Reading a nanobody interface on a Bacillus YopX protein

The surface this nanobody covers is a patch of strands and neighbouring loops that runs out to the end of the target's chain, mixing hydrophobic side chains with charged ones. The target is a YopX protein domain-containing protein from Bacillus, possibly just one domain of it. All structures and outcomes here are computed predictions, and none comes from an experiment.

Target sequence: MIKFNYFDEESNRMVSWSELCSNENFEIRAFEDGLFLFDMSRRDECGYEYEMKGTFYLFSGKKDMHNREIYDGHLMHVKGHSVPFIVTLQEGSFMLEAKDNTLSMALSPYQSDEIEIAGDIYQLV

Starting nanobody: QVQLVESGGGSVQAGGSLRLSCAASGTTDDIFAMGWFRQAPGKEREGVAALLLLNDKPYYADSVKGRFTVSLDNAKNTVYLQMNSLKPEDTALYYCAARLYSRYGSSGLEGYKYWGQGTQVTVSA

Predicted structure:
């Protein structure tokens, strides 16, 4: 299932897929350079529709050992490794990348009981 | 234990530049992000810039985008904040902070577990 969350930089809040789908004021628009989220209840300084400031994070299709959905930008503990990994989307594949790019692995081969969400990168400031 | 030491603060006139440094020491292998925060008198501490060490990806608060640049010297475990086009409202005590991988959670700004003592930046009109 293709779905994603949206991290809103103005409110420092993750907008879930469910809210993106159910809020009548949210409109996702596709352009040649990507997807953008608009809040149709607002206008910018020039009177145009308000483009929200944030980032979409895709669902990987996988869950961790606590049945939590793994998204792009999650930090993962992986069985058999002493260092944690960051989930990244690279060239259409979800990857587990270690600190300093010393190790990069595909997410897909790992079973749920081998991986655990340990945090995320969504709000660094 | 991780220890962070800021340096490079000082006084400048509006429009001037300063470069802050944050040297990390101790058990630094688990640091995945380093951030700069600031606190003006009578105000809450706020995020300024952060660097995700995995891929050197920077993040900025809107108020400093285009003026400030964060970077890393891996060989010295030192993060820099280059501050250009300084304004009087940039006057604050600037703190360096570090986020480490944690099995029990490293999400949001509460994930910054280690802090320096701060370096003062004063921008006169």
């Amino acid at each position: 299932m293709i779905k994603f969350n949206y991290f809103d930089e103005e409110s420092n809040r993750m907008v879930s897929w469910s809210e993106l789908c159910s809020n009548e004021n949210f409109e996702i628009r596709a352009f040649e350079d990507g997807l953008f989220l608009f809040d149709m209840s607002r206008r910018d300084e020039c009177g145009y529709e308000y483009e929200m400031k944030g980032t979409f994070y895709l669902f990987s299709g996988k869950k961790d050992m606590h049945n939590r959905e793994i998204y792009d930008g999650h930090l993962m503990h992986v069985k058999g490794h002493s260092v944690p990994f960051i989930v990244t989307l690279q060239e259409g594949s979800f990857m587990l990348e270690a600190k300093d790019n010393t190790l990069s692995m595909a997410l897909s081969p790992y079973q749920s009981d081998e991986i655990e969400i340990a945090g995320d990168i969504y709000q660094l400031v | 234990q991780v220890q962070l030491v800021e340096s490079g603060g000082g006084s400048v006139q509006a429009g001037g530049s300063l470069r802050l440094s944050c040297a990390a020491s101790g058990t630094t292998d688990d640091i995945f992000a380093m951030g700069w925060f600031r606190q003006a008198p009578g105000k809450e501490r706020e995020g300024v810039a952060a660097l995700l060490l995995l891929n050197d990806k920077p993040y900025y608060a809107d108020s400093v985008k285009g003026r400030f640049t964060v970077s890393l010297d891996n060989a010295k475990n030192t993060v820099y904040l280059q501050m250009n086009s300084l304004k009087p409202e940039d006057t604050a005590l600037y703190y360096c902070a570090a986020r480490l991988y944690s099995r029990y959670g490293s999400s949001g700004l509460e994930g910054y577990k280690y802090w320096g003592q701060g370096t003062q930046v004063t921008v006169s009109a």

Residues are numbered sequentially along each chain, not by an antibody scheme. At the start, the binder's CDR1 backbone hydrogen-bonds to target K99, and CDR2 lies against target I86, the E97 to N101 stretch and the tail from I121 to V125. CDR3 spans target L75, H77, P84, E116 and D120 and also reaches the tail. Every mutation is in the binder, and each trial is compared with the reference, the best design so far.

Q: In trial 1, what does F32W/Y59I do?

A: The predicted effect is negative. In the reference, binder F32 in CDR1 rests on target L75, and binder Y59 in CDR2 lies against target L124 and V125. The variant has no reliable modelled placement, so its contacts cannot be read. Tryptophan adds bulk and isoleucine shortens the reach toward the tail, but either could be responsible.

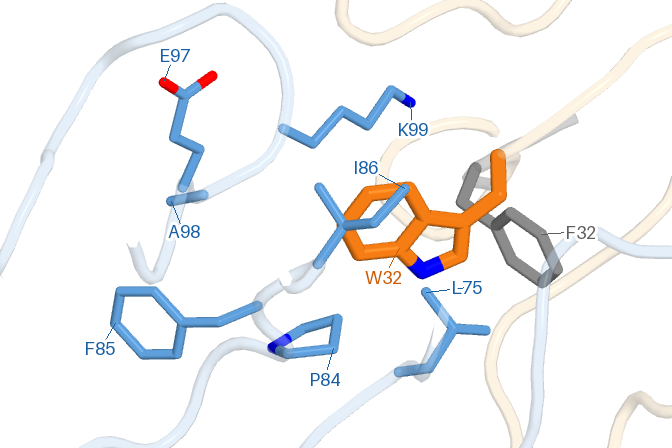
F32W near target L75, P84 and I86, with the old side chain gray, the new one orange and target residues blue. In every panel, a dashed line is a polar contact in that particular model; a bond that most other predictions lack is treated as absent in the text.

Q: Trial 2 takes the same positions to F32N/Y59W. How does that fare?

A: It underperforms badly in silico. Asparagine puts a polar amide where a ring met target L75, while tryptophan brings a larger ring to the position beside target L124 and V125. The complex is too uncertain to show which matters more.

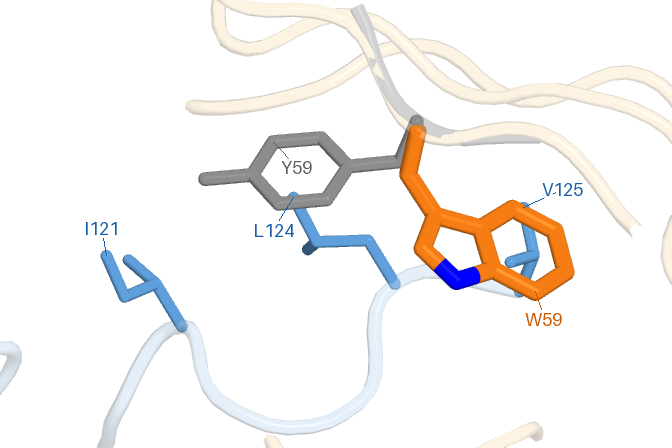
Y59W, laid onto the earlier design's pose, with target I121, L124 and V125.

Q: What happens with L54H alone, in trial 3?

A: It is predicted to be very harmful. Binder L54 in CDR2 nestles against target I86, E97, A98 and K99, and its backbone hydrogen-bonds to target N101. No dependable pose emerges with histidine. A plausible inference is that this site prefers a nonpolar side chain, since even charged residues such as lysine offer hydrocarbon stems to lean on.

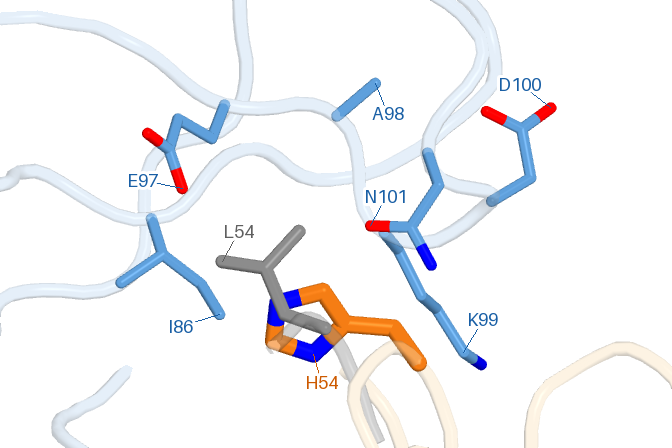
L54H beside target I86 and the stretch from E97 to N101.

Q: How does R99L/S102K compare in trial 4?

A: This CDR3 pair underperforms in silico. Binder R99 donates a hydrogen bond to the backbone of target D120 and contacts target L124, whereas binder S102 only grazes target A118. A leucine side chain cannot make that bond, and lysine adds length and charge at 102. Either may count, as the variant's position on the target is unresolved.

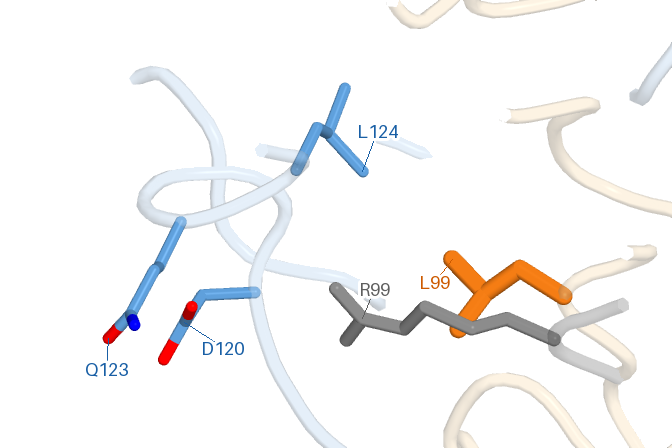
R99L with target D120, Q123 and L124.

Q: Trial 5 tests L54R. What is the result?

A: The predicted effect is strongly negative, and no convincing complex forms in the model. Arginine could in principle pair with target E97, but it also brings positive charge toward target K99 and a very polar group to where leucine met target I86. Together with histidine, it suggests that polarity is poorly tolerated here.

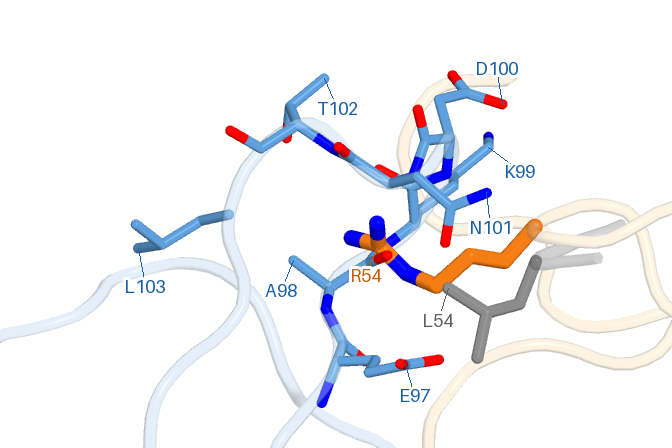
L54R, laid onto the earlier design's pose, along target E97 to L103.

Q: Where does Y59E/G108S leave the design in trial 6?

A: Far behind the reference in silico, without a trustworthy pose. Glutamate replaces the ring that covered target L124 and V125, and its charge may be repelled by nearby target E9. Binder G108 in CDR3 only brushes target D120 and Q123, but losing a glycine can strain a loop, so the blame stays shared.

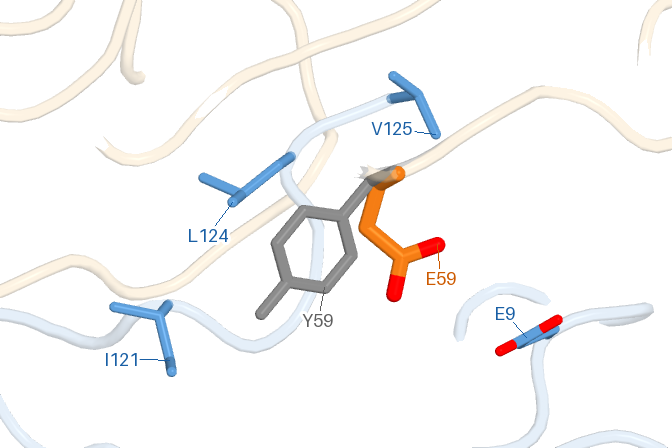
Y59E, laid onto the earlier design's pose, with target E9, L124 and V125.

Q: What follows from L52F/S107G in trial 7?

A: The pair is predicted to be very harmful. Binder L52 in CDR2 sits on target I121, and binder S107 in CDR3 hydrogen-bonds to target D120. Phenylalanine may crowd the first site, and glycine has no hydroxyl for the second. With no settled pose, both explanations remain guesses.

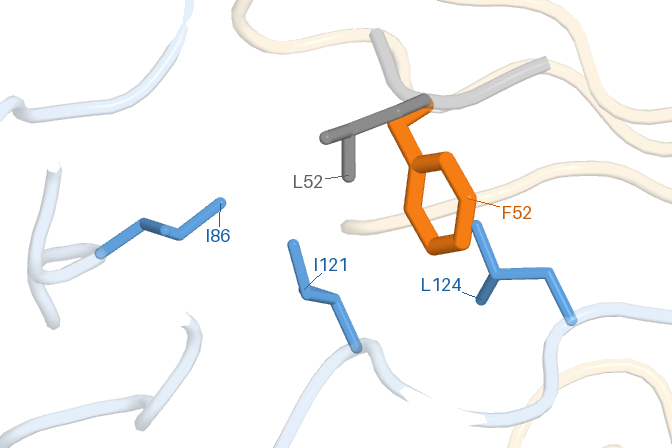
L52F, laid onto the earlier design's pose, with target I86, I121 and L124.

Q: Trial 8 makes the single mutation A33Y. How does it turn out?

A: It underperforms by a wide margin in silico. Binder A33 in CDR1 makes only glancing contact with target L124, and the tyrosine variant cannot be placed with confidence. Probably there is no room for a ring: light contact need not mean empty space.

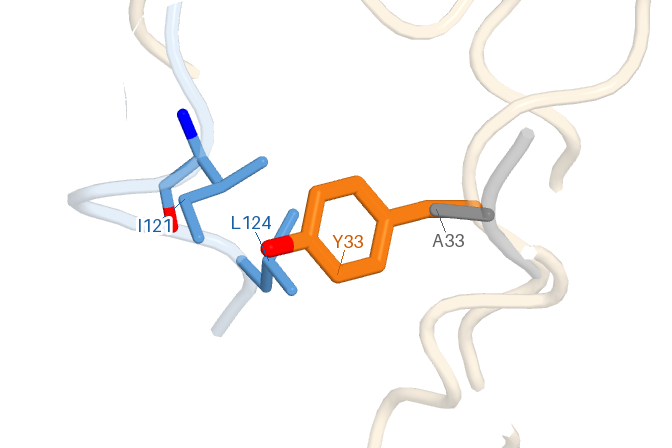
A33Y, laid onto the earlier design's pose, near target I121 and L124.

Q: What is the effect of S106G/Y112F in trial 9?

A: The predicted effect is negative. Both mutations remove a hydroxyl from CDR3. Binder S106 is just within reach of target D120, while binder Y112 rests on target L124 and hydrogen-bonds to its backbone. Losing that bond or loosening the loop with glycine could explain the result, but the pose is too doubtful to decide.

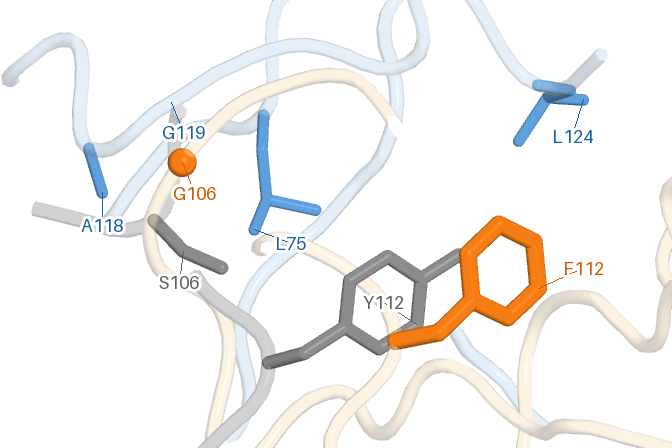
Y112F and S106G with target L75, A118, G119 and L124.

Q: And L54F/Y104S, in trial 10?

A: It outperforms the reference in silico, and both mutations are carried forward. Binder F54 keeps leucine's contacts with target I86, A98 and K99 and extends to target L75 and F85, although the E97 contact and the backbone bond to N101 are not seen. Binder Y101 also gains contact with target A118 and H77, including a hydrogen bond to the latter.

A broad nonpolar ring seems to fill the site better, which fits the results for histidine and arginine. Binder position 104 has no lasting target contact before or after, but it could shape CDR3, so F54 cannot take sole credit.

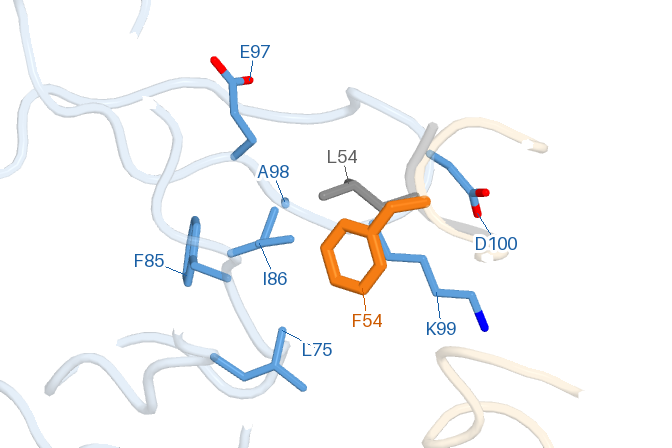
L54F among target L75, F85, I86, A98 and K99.

Q: How does F32V/Y101F perform in trial 11?

A: It is predicted to be helpful and becomes the reference. Binder F32, which by now touches target L75, D120 and I121, gives way to a valine against target L75 and P84. Binder F101 gives up tyrosine's hydrogen bond to target H77, but keeps touching H77, P84 and A118 and adds L75 and M76. This largely hydrophobic patch may suit a ring without a hydroxyl, though the two mutations are not separated.

Elsewhere, binder T28 and L53 pick up contacts with target K99, binder Y59 leaves target V125, and the bonds from binder R99 to target Y122 and binder G108 to target D120 drop out. Binder D62 comes close to the like-charged target E9.

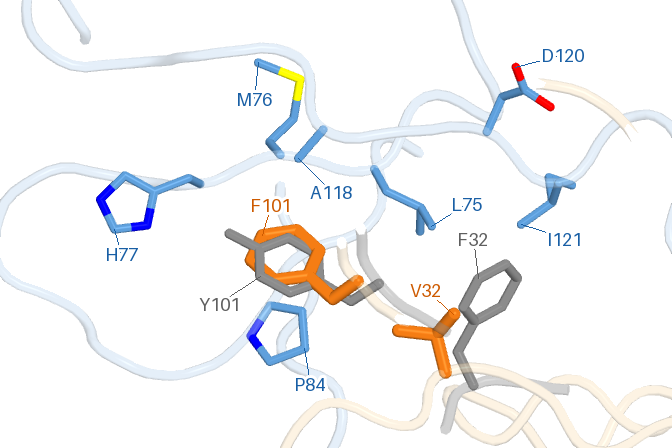
Y101F and F32V with target L75, M76, H77, P84 and A118.

Q: What does D29M/R103H bring in trial 12?

A: The predicted effect is negative, so the reference stands. Binder position 29 bonds to target K99 through its backbone, and methionine preserves that. Binder H103 still touches target H77, but lacks arginine's hydrogen bond to it and the salt bridge to target E116. Losing that long, charged side chain is the likelier cause, though it is not tested alone. Regaining the Y59 contact with target V125 and parting binder D62 from target E9 do not compensate.

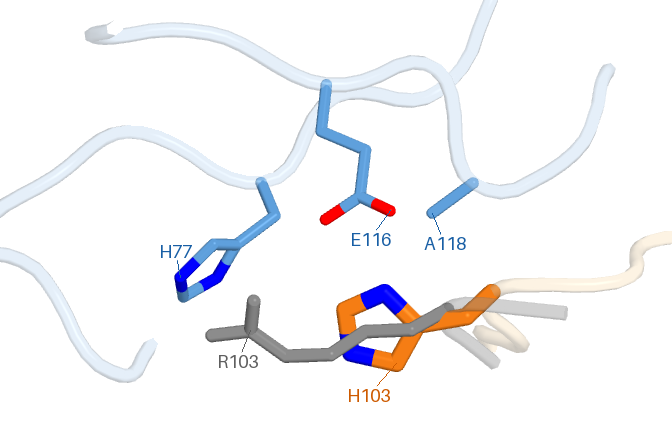
R103H with target H77, E116 and A118.

Q: Trial 13 introduces Y59K. What happens?

A: This mutation is predicted to be helpful, and it is kept. Where tyrosine touched target L124, lysine lies along both L124 and V125 and forms a salt bridge with target E9. The close approach of binder D62 to E9 disappears, as does binder R99's contact with L124.

The gain belongs to this one mutation, probably because its hydrocarbon stem covers the tail while its charged tip meets the acid. Isoleucine, tryptophan and glutamate cannot do both, although each was tried alongside another mutation.

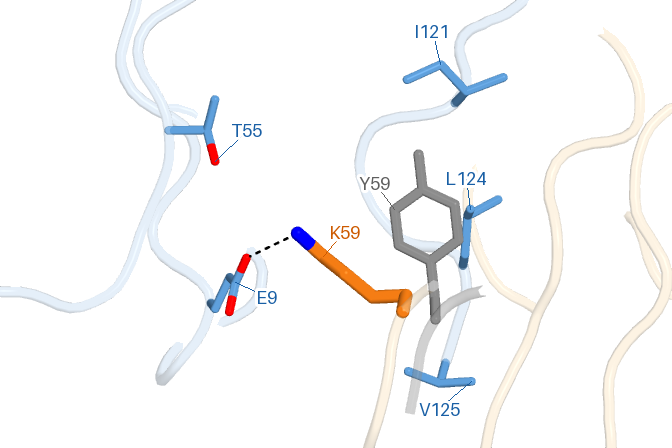
Y59K with target E9, L124 and V125.

Q: How does F101L/G108K fare in trial 14?

A: It underperforms severely in silico. Binder L101 retains target L75, H77, P84 and A118 but loses M76. Binder K108, unlike the glycine that skimmed target D120 and Q123, presses on Q123 and V125 and hydrogen-bonds to the V125 backbone. Meanwhile, the hydrogen bonds from binder R99 to target D120 and binder R103 to target H77 vanish, and binder F54 loses touch with target E97. Either mutation may have shifted CDR3, and the new contacts do not make up for the change.

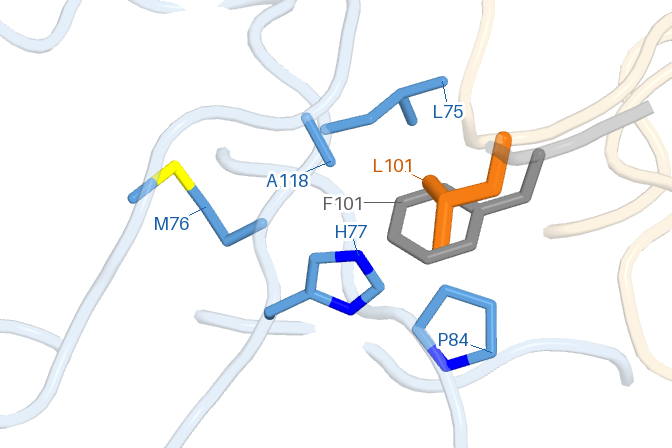
F101L with target L75, M76, H77, P84 and A118.

Q: What does F54Y do in trial 15?

A: It is predicted to be harmful and is not kept. In the reference, binder F54 touches target L75, P84, F85, I86, E97, A98 and K99. Tyrosine gains a hydrogen bond to the P84 backbone but stops packing against L75 and P84. The bond apparently does not repay the lost packing and the cost of burying a hydroxyl, in keeping with the other polar residues tried here.

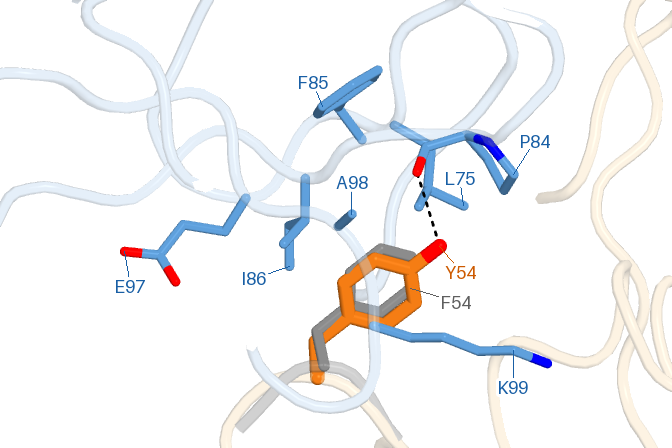
F54Y among target L75, P84, F85, I86 and K99.

The best design overall is the one from trial 13, carrying F32V/L54F/Y59K/Y101F/Y104S. It far outperforms the start in silico and has a confidently modelled interface, though whether it really binds is unknown.

Final nanobody: QVQLVESGGGSVQAGGSLRLSCAASGTTDDIVAMGWFRQAPGKEREGVAALLLFNDKPKYADSVKGRFTVSLDNAKNTVYLQMNSLKPEDTALYYCAARLFSRSGSSGLEGYKYWGQGTQVTVSA

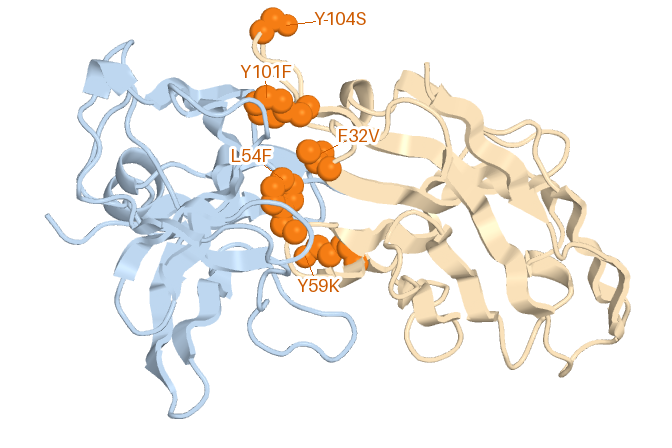
The whole final complex, with the target pale blue, the binder pale orange and the side chains that differ from the start as orange spheres.

On this target, the predictions favor nonpolar rings at two binder positions: F54 against target L75, P84 to I86 and E97 to K99, and F101 against target L75 to H77, P84 and A118. They also favor long, positive side chains facing the target's acids, with binder K59 reaching E9 and binder R103 reaching E116.

Around these, the favored design keeps the backbone bonds from binder T28, D29 and I31 to target K99. Binder R99, S106, S107 and Y112 supply hydrogen bonds along target A118 to L124, while binder A50, L52 and L109 give hydrophobic cover to the tail.

The clearest things to avoid are polar or charged groups at binder position 54 and a large ring at 33. With less certainty, since they come in pairs, the predictions also disfavor an acid at 59, replacing G108, and stripping CDR3 of its arginines or its target-facing serine and Y112 hydroxyls.